This site on a serine/threonine protein kinase from an unclassified Streptomyces posed a mixed chemical problem. Much of it was strand, offering backbone hydrogen-bonding groups alongside aromatic and aliphatic side chains, but it also included acidic residues. A binder had to cover the greasy surface without leaving buried polar groups short of partners.

Target sequence: MRLRRPASTAAAAVAIAAATALAASPAHAAEQWITFSYESPSGGWGYSTVTTGTSLKQLTCDQGTPDGLRTVSHLTMPNGNVHTLHASQGSGKCIDGSYSPMRGTYTLRVCLRNGAYGTDRHCDQNTFQY

Starting binder, a 122-residue nanobody: QVQLQESGGGSVQPGGSLTLSCAASGYTENIKWMGWFRQAPGKENEGVAAIRWSDGRTTYADSVKGRFTISRDNAKDTVYLRMNSLKPEDTAIYYCASSNYDEERGGYLLYWGQGTQVTVSS

Predicted structure:
């Protein structure tokens, strides 16, 4: 899942013009929530966003000094399901997932981890309503 | 409820410098982060630099470390991106972003500016 440009009607208009679509779908402002990890001692960090729309999109990106850590996000859905993404392809690389949206309370937690089975470190989280 | 206005974009030759600024207005209480993202033609958005409002800690994409500096002016709710040693690969639309607590929705929403073009051409 990509970061959405905020209510960029110019970008949306370009996409619509390319498709020549006259779809009557209402354009509502997509809401985005973000969580950053804290920086590791070696300078690694990461972030994740959740973007609303016709699907719920979770984007997770590893950033900062390459230090062997991956960025891991945990999106807890209102029904208790947790979607975990690992951005493990190196600094500046991202991974995404898409899900059916639901109304309720979400928690988006972002951590750094050494390896797929390591302990979550340097975590922060964002609890929000949708 | 929060509006972000970028300025300072333009065209420069490789090795040149530019400084972007972004002023936040409207309901600017409870900023957690402000920062910059960019989108180059045909590429995904990427985070460039961010500054945490509470303590001024900064983070940078590896590709800009040592060349770009993010700074802030708390009194003006403004963030700056000083870009030195610019390369053609830095050509992109640069978007200011802020993470602000929203009492009605709960949590930290991500707000975007409209973007400013930076072009580095040889």
């Amino acid at each position: 899942m990509r970061l959405r440009r905020p209510a960029s009607t110019a970008a949306a208009a370009v996409a619509i013009a390319a498709a020549t679509a006259l779809a009557a779908s209402p354009a509502h402002a997509a809401e985005q929530w973000i969580t950053f990890s804290y920086e590791s001692p070696s300078g690694g960090w990461g972030y994740s966003t959740v973007t609303t729309g016709t699907s719920l999109k979770q984007l997770t990106c590893d950033q900062g000094t390459p230090d062997g850590l991956r960025t891991v996000s945990h999106l807890t859905m209102p029904n208790g399901n947790v979607h975990t993404l690992h951005a493990s392809q190196g600094s500046g690389k991202c991974i995404d997932g898409s899900y059916s949206p639901m109304r309720g309370t979400y928690t988006l937690r972002v951590c750094l981890r050494n390896g797929a089975y390591g302990t979550d470190r340097h975590c922060d989280q964002n609890t929000f309503q949708y | 409820q929060v509006q972000l206005q970028e300025s300072g974009g333009g065209s420069v030759q490789p090795g040149g410098s530019l400084t972007l600024s972004c002023a936040a207005s409207g309901y600017t209480e409870n900023i957690k982060w402000m920062g910059w993202f960019r989108q180059a033609p045909g590429k995904e958005n990427e985070g460039v630099a961010a500054i945490r409002w509470s303590d001024g800690r900064t983070t940078y994409a590896d590709s800009v470390k040592g060349r770009f500096t993010i700074s802030r002016d708390n009194a003006k709710d403004t963030v700056y991106l000083r870009m030195n040693s610019l390369k053609p690969e830095d050509t992109a639309i640069y978007y200011c972003a802020s993470s602000n607590y929203d009492e009605e929705r709960g949590g930290y929403l991500l707000y975007w500016g409209q973007g400013t073009q930076v072009t580095v051409s040889s």

Residues are numbered sequentially along each chain, without an antibody numbering scheme. All structures and binding effects here were computed, and none was measured in an experiment.

## Step 1: W33Y

With W33Y in place, the binder was predicted to bind better than the starting design. This CDR1 residue lay against target F36 both as tryptophan and as tyrosine. The smaller ring may have fitted there more comfortably, though the unchanged contact did not explain the gain. The edit was carried forward.

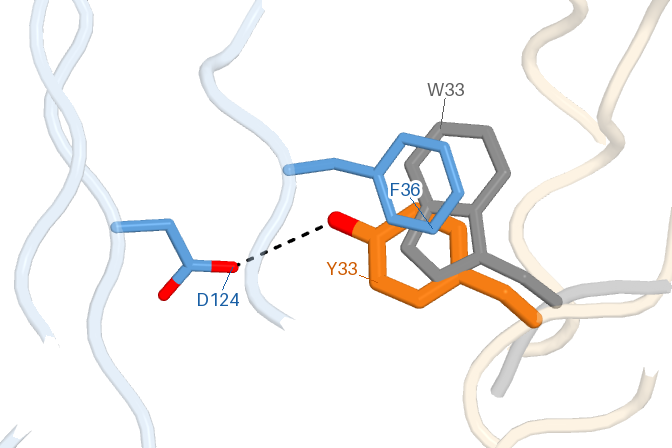
Binder W33Y with target F36 and D124, showing the old side chain in gray, the new one in orange and target residues in blue. Dashes in these pictures mark polar contacts in a single prediction; the text follows the consensus of the predictions, so the two can differ.

## Step 2: Y33G

When Y33G went into the best design so far, predicted affinity fell sharply. Glycine gave up the contact with target F36 and found no lasting replacement, and the binder shifted its pose. Together with the previous step, this suggested that a ring here helped seat CDR1 against the target. Tyrosine stayed.

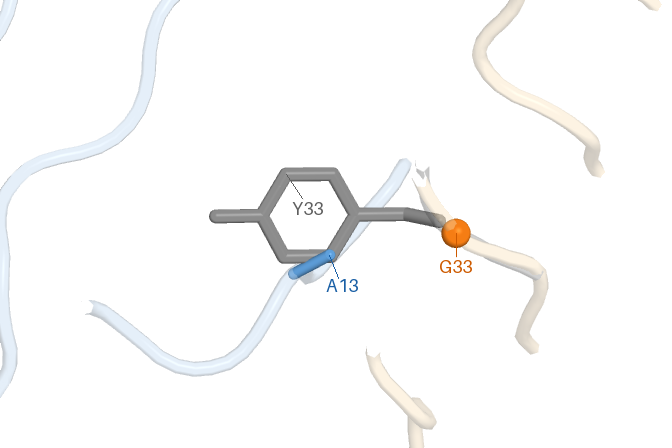
Binder Y33G with target A13, the old binder overlaid on the new pose.

## Step 3: L109K

The modeled complex with the L109K variant was tighter than that of the best design so far. In CDR3, leucine had rested against target W33. Lysine preserved that contact while also reaching target E31 and forming a salt bridge with it. Its methylene chain probably did the leucine's nonpolar job, leaving the charged tip to pair with the acid. The edit was kept alongside W33Y.

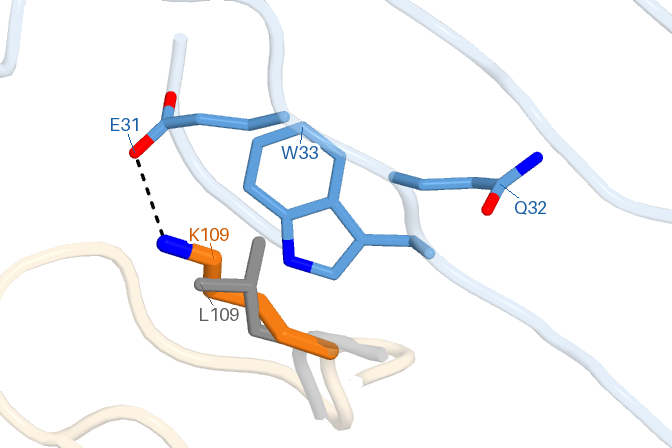
Binder L109K with target E31, Q32 and W33.

## Step 4: T58Y

The T58Y variant showed about the same predicted binding as the best design so far. Threonine at this CDR2 position only grazed target E39, and the much larger tyrosine did no more. The ring apparently had nothing useful to bury itself against, and the edit was not kept.

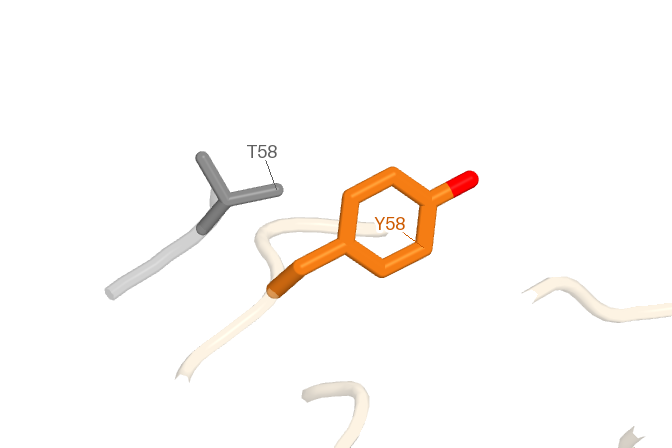
Binder T58Y, with no target residue near enough to draw.

## Step 5: Y108L

Y108L appeared to impair binding in the model. The CDR3 tyrosine had lain against target N126, with a backbone hydrogen bond to that residue as well. Leucine lost both and leaned on target I34, keeping the existing main-chain bond there.

Elsewhere, binder R105 gained contact with target Q129, but binder K32 lost its salt bridge to target D124 and binder R52 left target Y38. The cost may therefore have been spread across the loops. Tyrosine was retained.

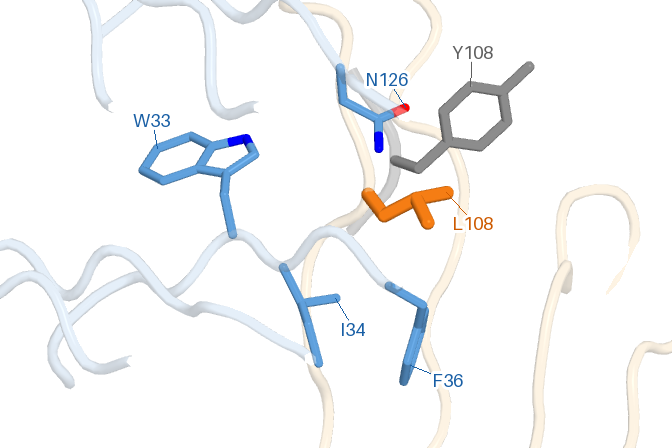
Binder Y108L with target W33, I34, F36 and N126.

## Step 6: G107V

According to the structural model, G107V greatly decreased binding. The CDR3 glycine had made a main-chain hydrogen bond with target T127. Valine pressed against target T127 and F128 without that bond, and the pose moved, probably to make room for the branched side chain.

Binder K32 and Y33 found hydrogen bonds to target Q125 and D124, respectively. However, binder F37 left target Y47, binder D62 left target P66, and binder R105 lost its salt bridge to target E31. The edit was dropped.

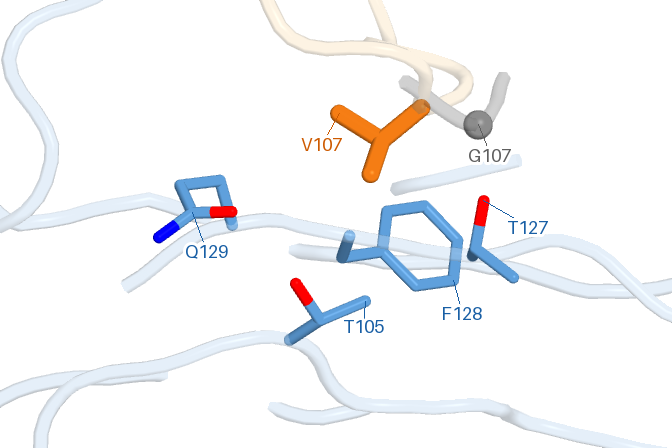
Binder G107V with target T105, T127, F128 and Q129, the old binder overlaid on the new pose.

## Step 7: T58A

With T58A in place, the binder was expected to bind about as well as the best design so far. Alanine, like threonine, made only glancing contact with target E39. Since neither enlarging nor trimming this CDR2 side chain mattered much, it seemed to contribute little to the interface. Threonine remained.

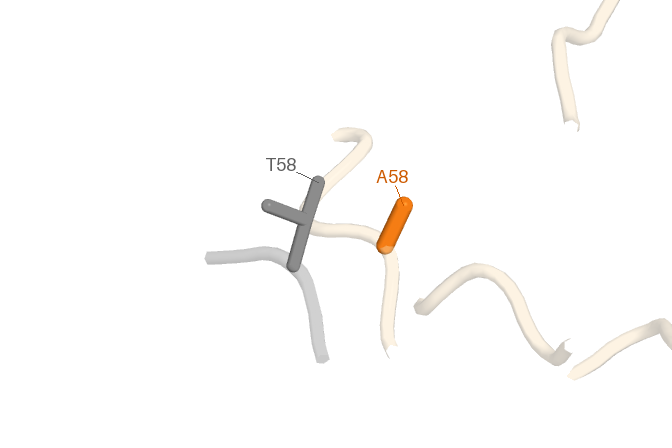
Binder T58A, with no target residue within drawing range.

## Step 8: L110H

Putting L110H into the binder lowered its computed affinity steeply. The CDR3 leucine had nestled against target Q32 and I34, its backbone bonded to that of Q32. Histidine kept all of this, adding a hydrogen bond to Q32 and contact with target W33.

The pose shifted, however, and binder Y108 lost its main-chain bond to target I34. Binder F37 met target F36 and binder K65 formed a salt bridge with target E39, without making up the difference. A flat, polar ring plausibly suited this spot less well than leucine, which stayed.

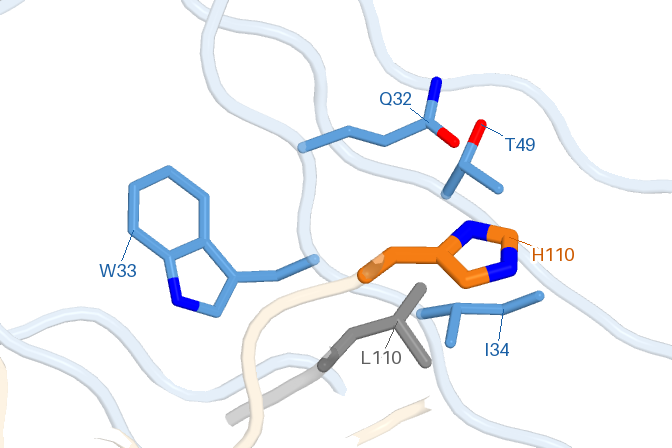
Binder L110H with target Q32, W33, I34 and T49.

## Step 9: Y108W

The Y108W complex was predicted to be about as tight as that of the best design so far. Tryptophan preserved the packing and backbone hydrogen bond with target N126, although the main-chain bond to target I34 disappeared. Leucine had done the reverse and fared worse, which suggested that an aromatic face against N126 was the more useful feature here. With no clear gain, tyrosine was kept.

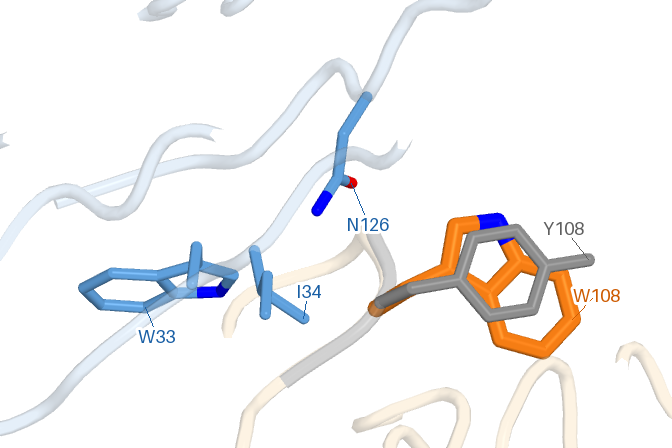
Binder Y108W with target W33, I34 and N126.

## Step 10: G107R

The G107R variant showed greatly reduced predicted binding. It could not be placed reliably on the target, so there were no new contacts to interpret. Glycine had sat close enough to target T127 for their backbones to bond, and a long, charged side chain probably could not fit that arrangement. The edit was discarded.

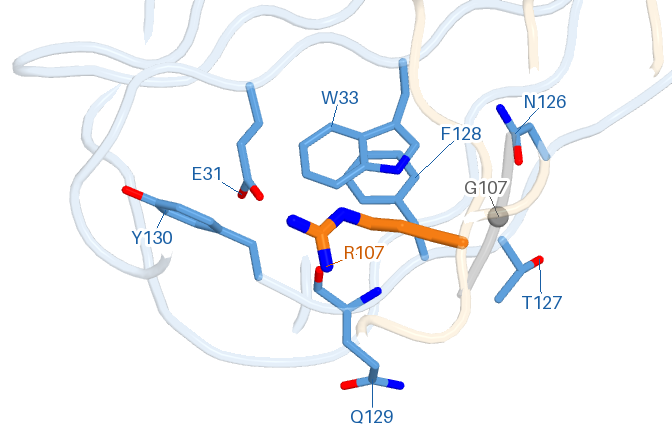
Binder G107R overlaid on the earlier design's pose, with target E31, W33 and N126 through Y130.

## Step 11: G107T

G107T appeared to weaken modeled binding. Threonine replaced glycine's backbone pairing with hydrogen bonds to the main chain of target T127 and F128, and it leaned against F128.

In the shifted pose, binder Y33 and R52 engaged target D124, and R52 also bonded to the backbone of target S37. CDR3 paid for this, as binder R105 lost contact with target W33 and its main-chain bond to target Q129, while binder Y108 lost its bond to target I34. The hydroxyl may have softened the penalty relative to valine, but glycine stayed.

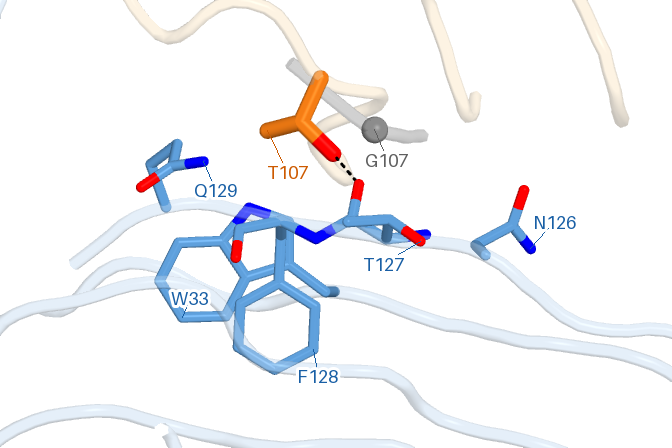
Binder G107T with target W33 and N126 through Q129.

## Step 12: A50F

In the structural model, A50F increased binding over the best design so far. The small CDR2 alanine had touched only target F36, whereas phenylalanine spanned target F36 and W45. Nearby, binder R52 gained a salt bridge to target E39. The ring likely filled spare room beside the target's aromatics, and the new charge pair may have helped too. A50F joined W33Y/L109K.

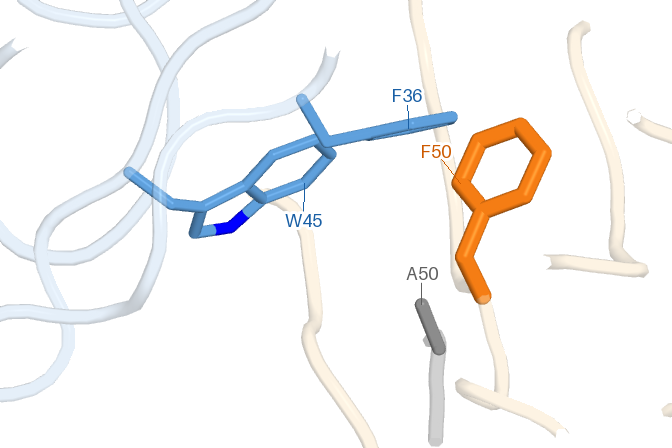
Binder A50F with target F36 and W45.

## Step 13: R57K

With R57K in place, predicted binding was essentially unchanged. The CDR2 arginine had only brushed target E39, while lysine settled against it without forming a salt bridge. Binder E44 also picked up a contact with target M1. The swap preserved the positive charge, and the added contacts seemed to be worth little, so arginine remained.

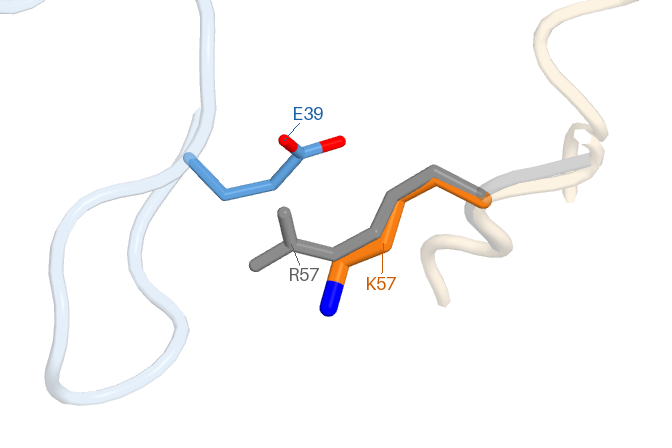
Binder R57K with target E39.

## Step 14: Y111I

When Y111I was introduced, computed affinity held roughly steady. Neither tyrosine nor isoleucine made a persistent target contact at this CDR3 position. That probably explained why the ring could be exchanged so cheaply, even next door to the sensitive binder L110. The edit was not carried forward.

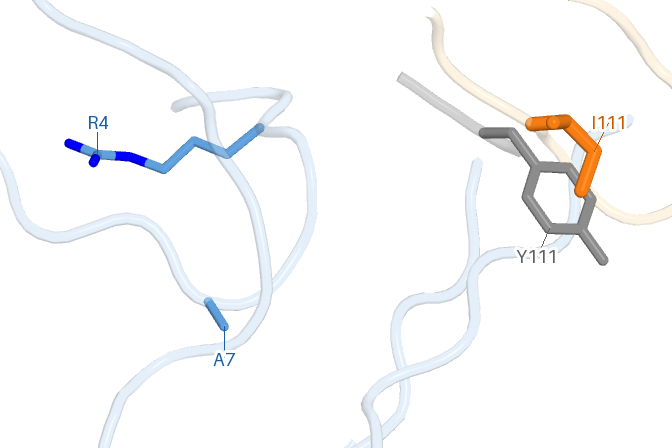
Binder Y111I with target R4 and A7.

## Step 15: G107S

The modeled G107S complex was far weaker than that of the best design so far. Serine hydrogen-bonded to target W33 and touched target F128, but the main-chain bond to target T127 vanished and the pose moved. Binder R105 traded target W33 and its backbone bond with target Q129 for contact with target Y130. Binder R52 switched its salt bridge from target E39 to D124, which binder Y33 also bonded to.

Serine fared badly despite being small, so bulk alone was an unlikely explanation. The loop may have needed a backbone conformation that only glycine adopts easily. The edit was dropped.

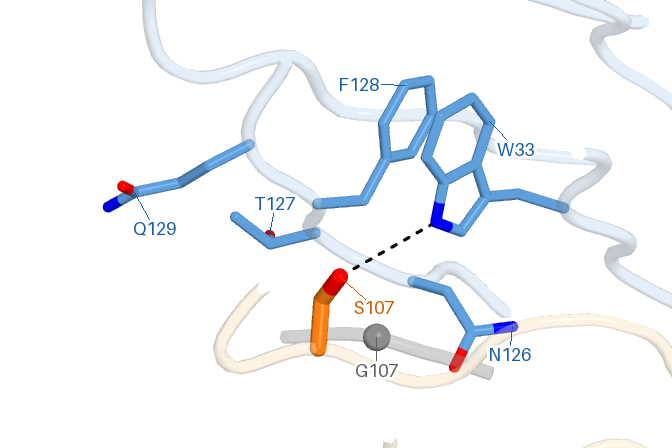
Binder G107S with target W33 and N126 through Q129.

## Step 16: L110N

The L110N variant showed much poorer predicted binding. Asparagine maintained leucine's contacts with target Q32 and I34 and added a hydrogen bond to Q32. Yet the pose shifted, bringing binder D62 against target G64 and breaking the salt bridge between binder R52 and target E39. As with histidine, the extra hydrogen bond probably could not repay the cost of putting a polar group beside target I34. Leucine was retained.

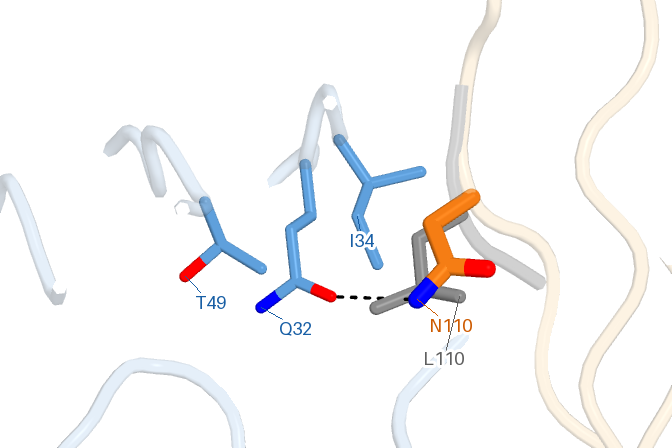
Binder L110N with target Q32, I34 and T49.

## What the predictions favored

The best design overall was W33Y/A50F/L109K, which had a confidently modeled interface and was predicted to bind far better than the start.

Final sequence: QVQLQESGGGSVQPGGSLTLSCAASGYTENIKYMGWFRQAPGKENEGVAFIRWSDGRTTYADSVKGRFTISRDNAKDTVYLRMNSLKPEDTAIYYCASSNYDEERGGYKLYWGQGTQVTVSS

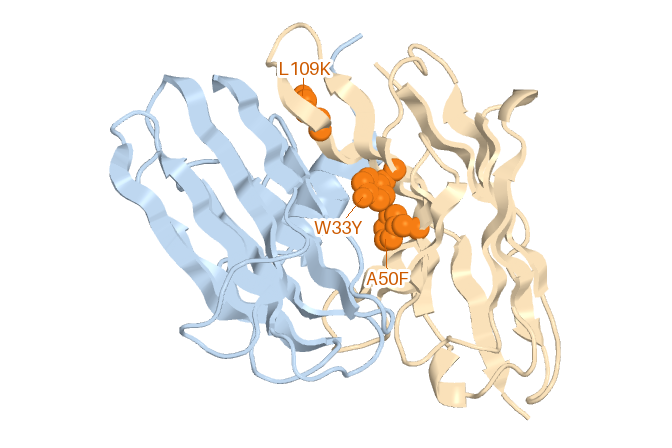
The whole final complex, with the target in pale blue, the binder in pale orange and the side chains changed from the start as orange spheres.

The predictions favored a CDR3 that met the target backbone to backbone, with binder R105, G107, Y108 and L110 bonded to target Q129, T127, I34 and Q32, respectively. That arrangement did best with glycine at 107, an aromatic ring at 108 and nonpolar leucine at 110.

Around it, the target's aromatics were best served by binder tyrosine at 33 against target F36 and phenylalanine at 50 across target F36 and W45. The target's acids paired with basic side chains: E31 with binder R105 and K109, E39 with binder R52, and D124 with binder K32. The edits tried at binder 57, 58 and 111 made little difference.

The models argued against stripping the ring from binder 33 or 108, adding a side chain at 107, or making 110 polar. Several such edits created new contacts, but every one that shifted the pose lowered predicted binding.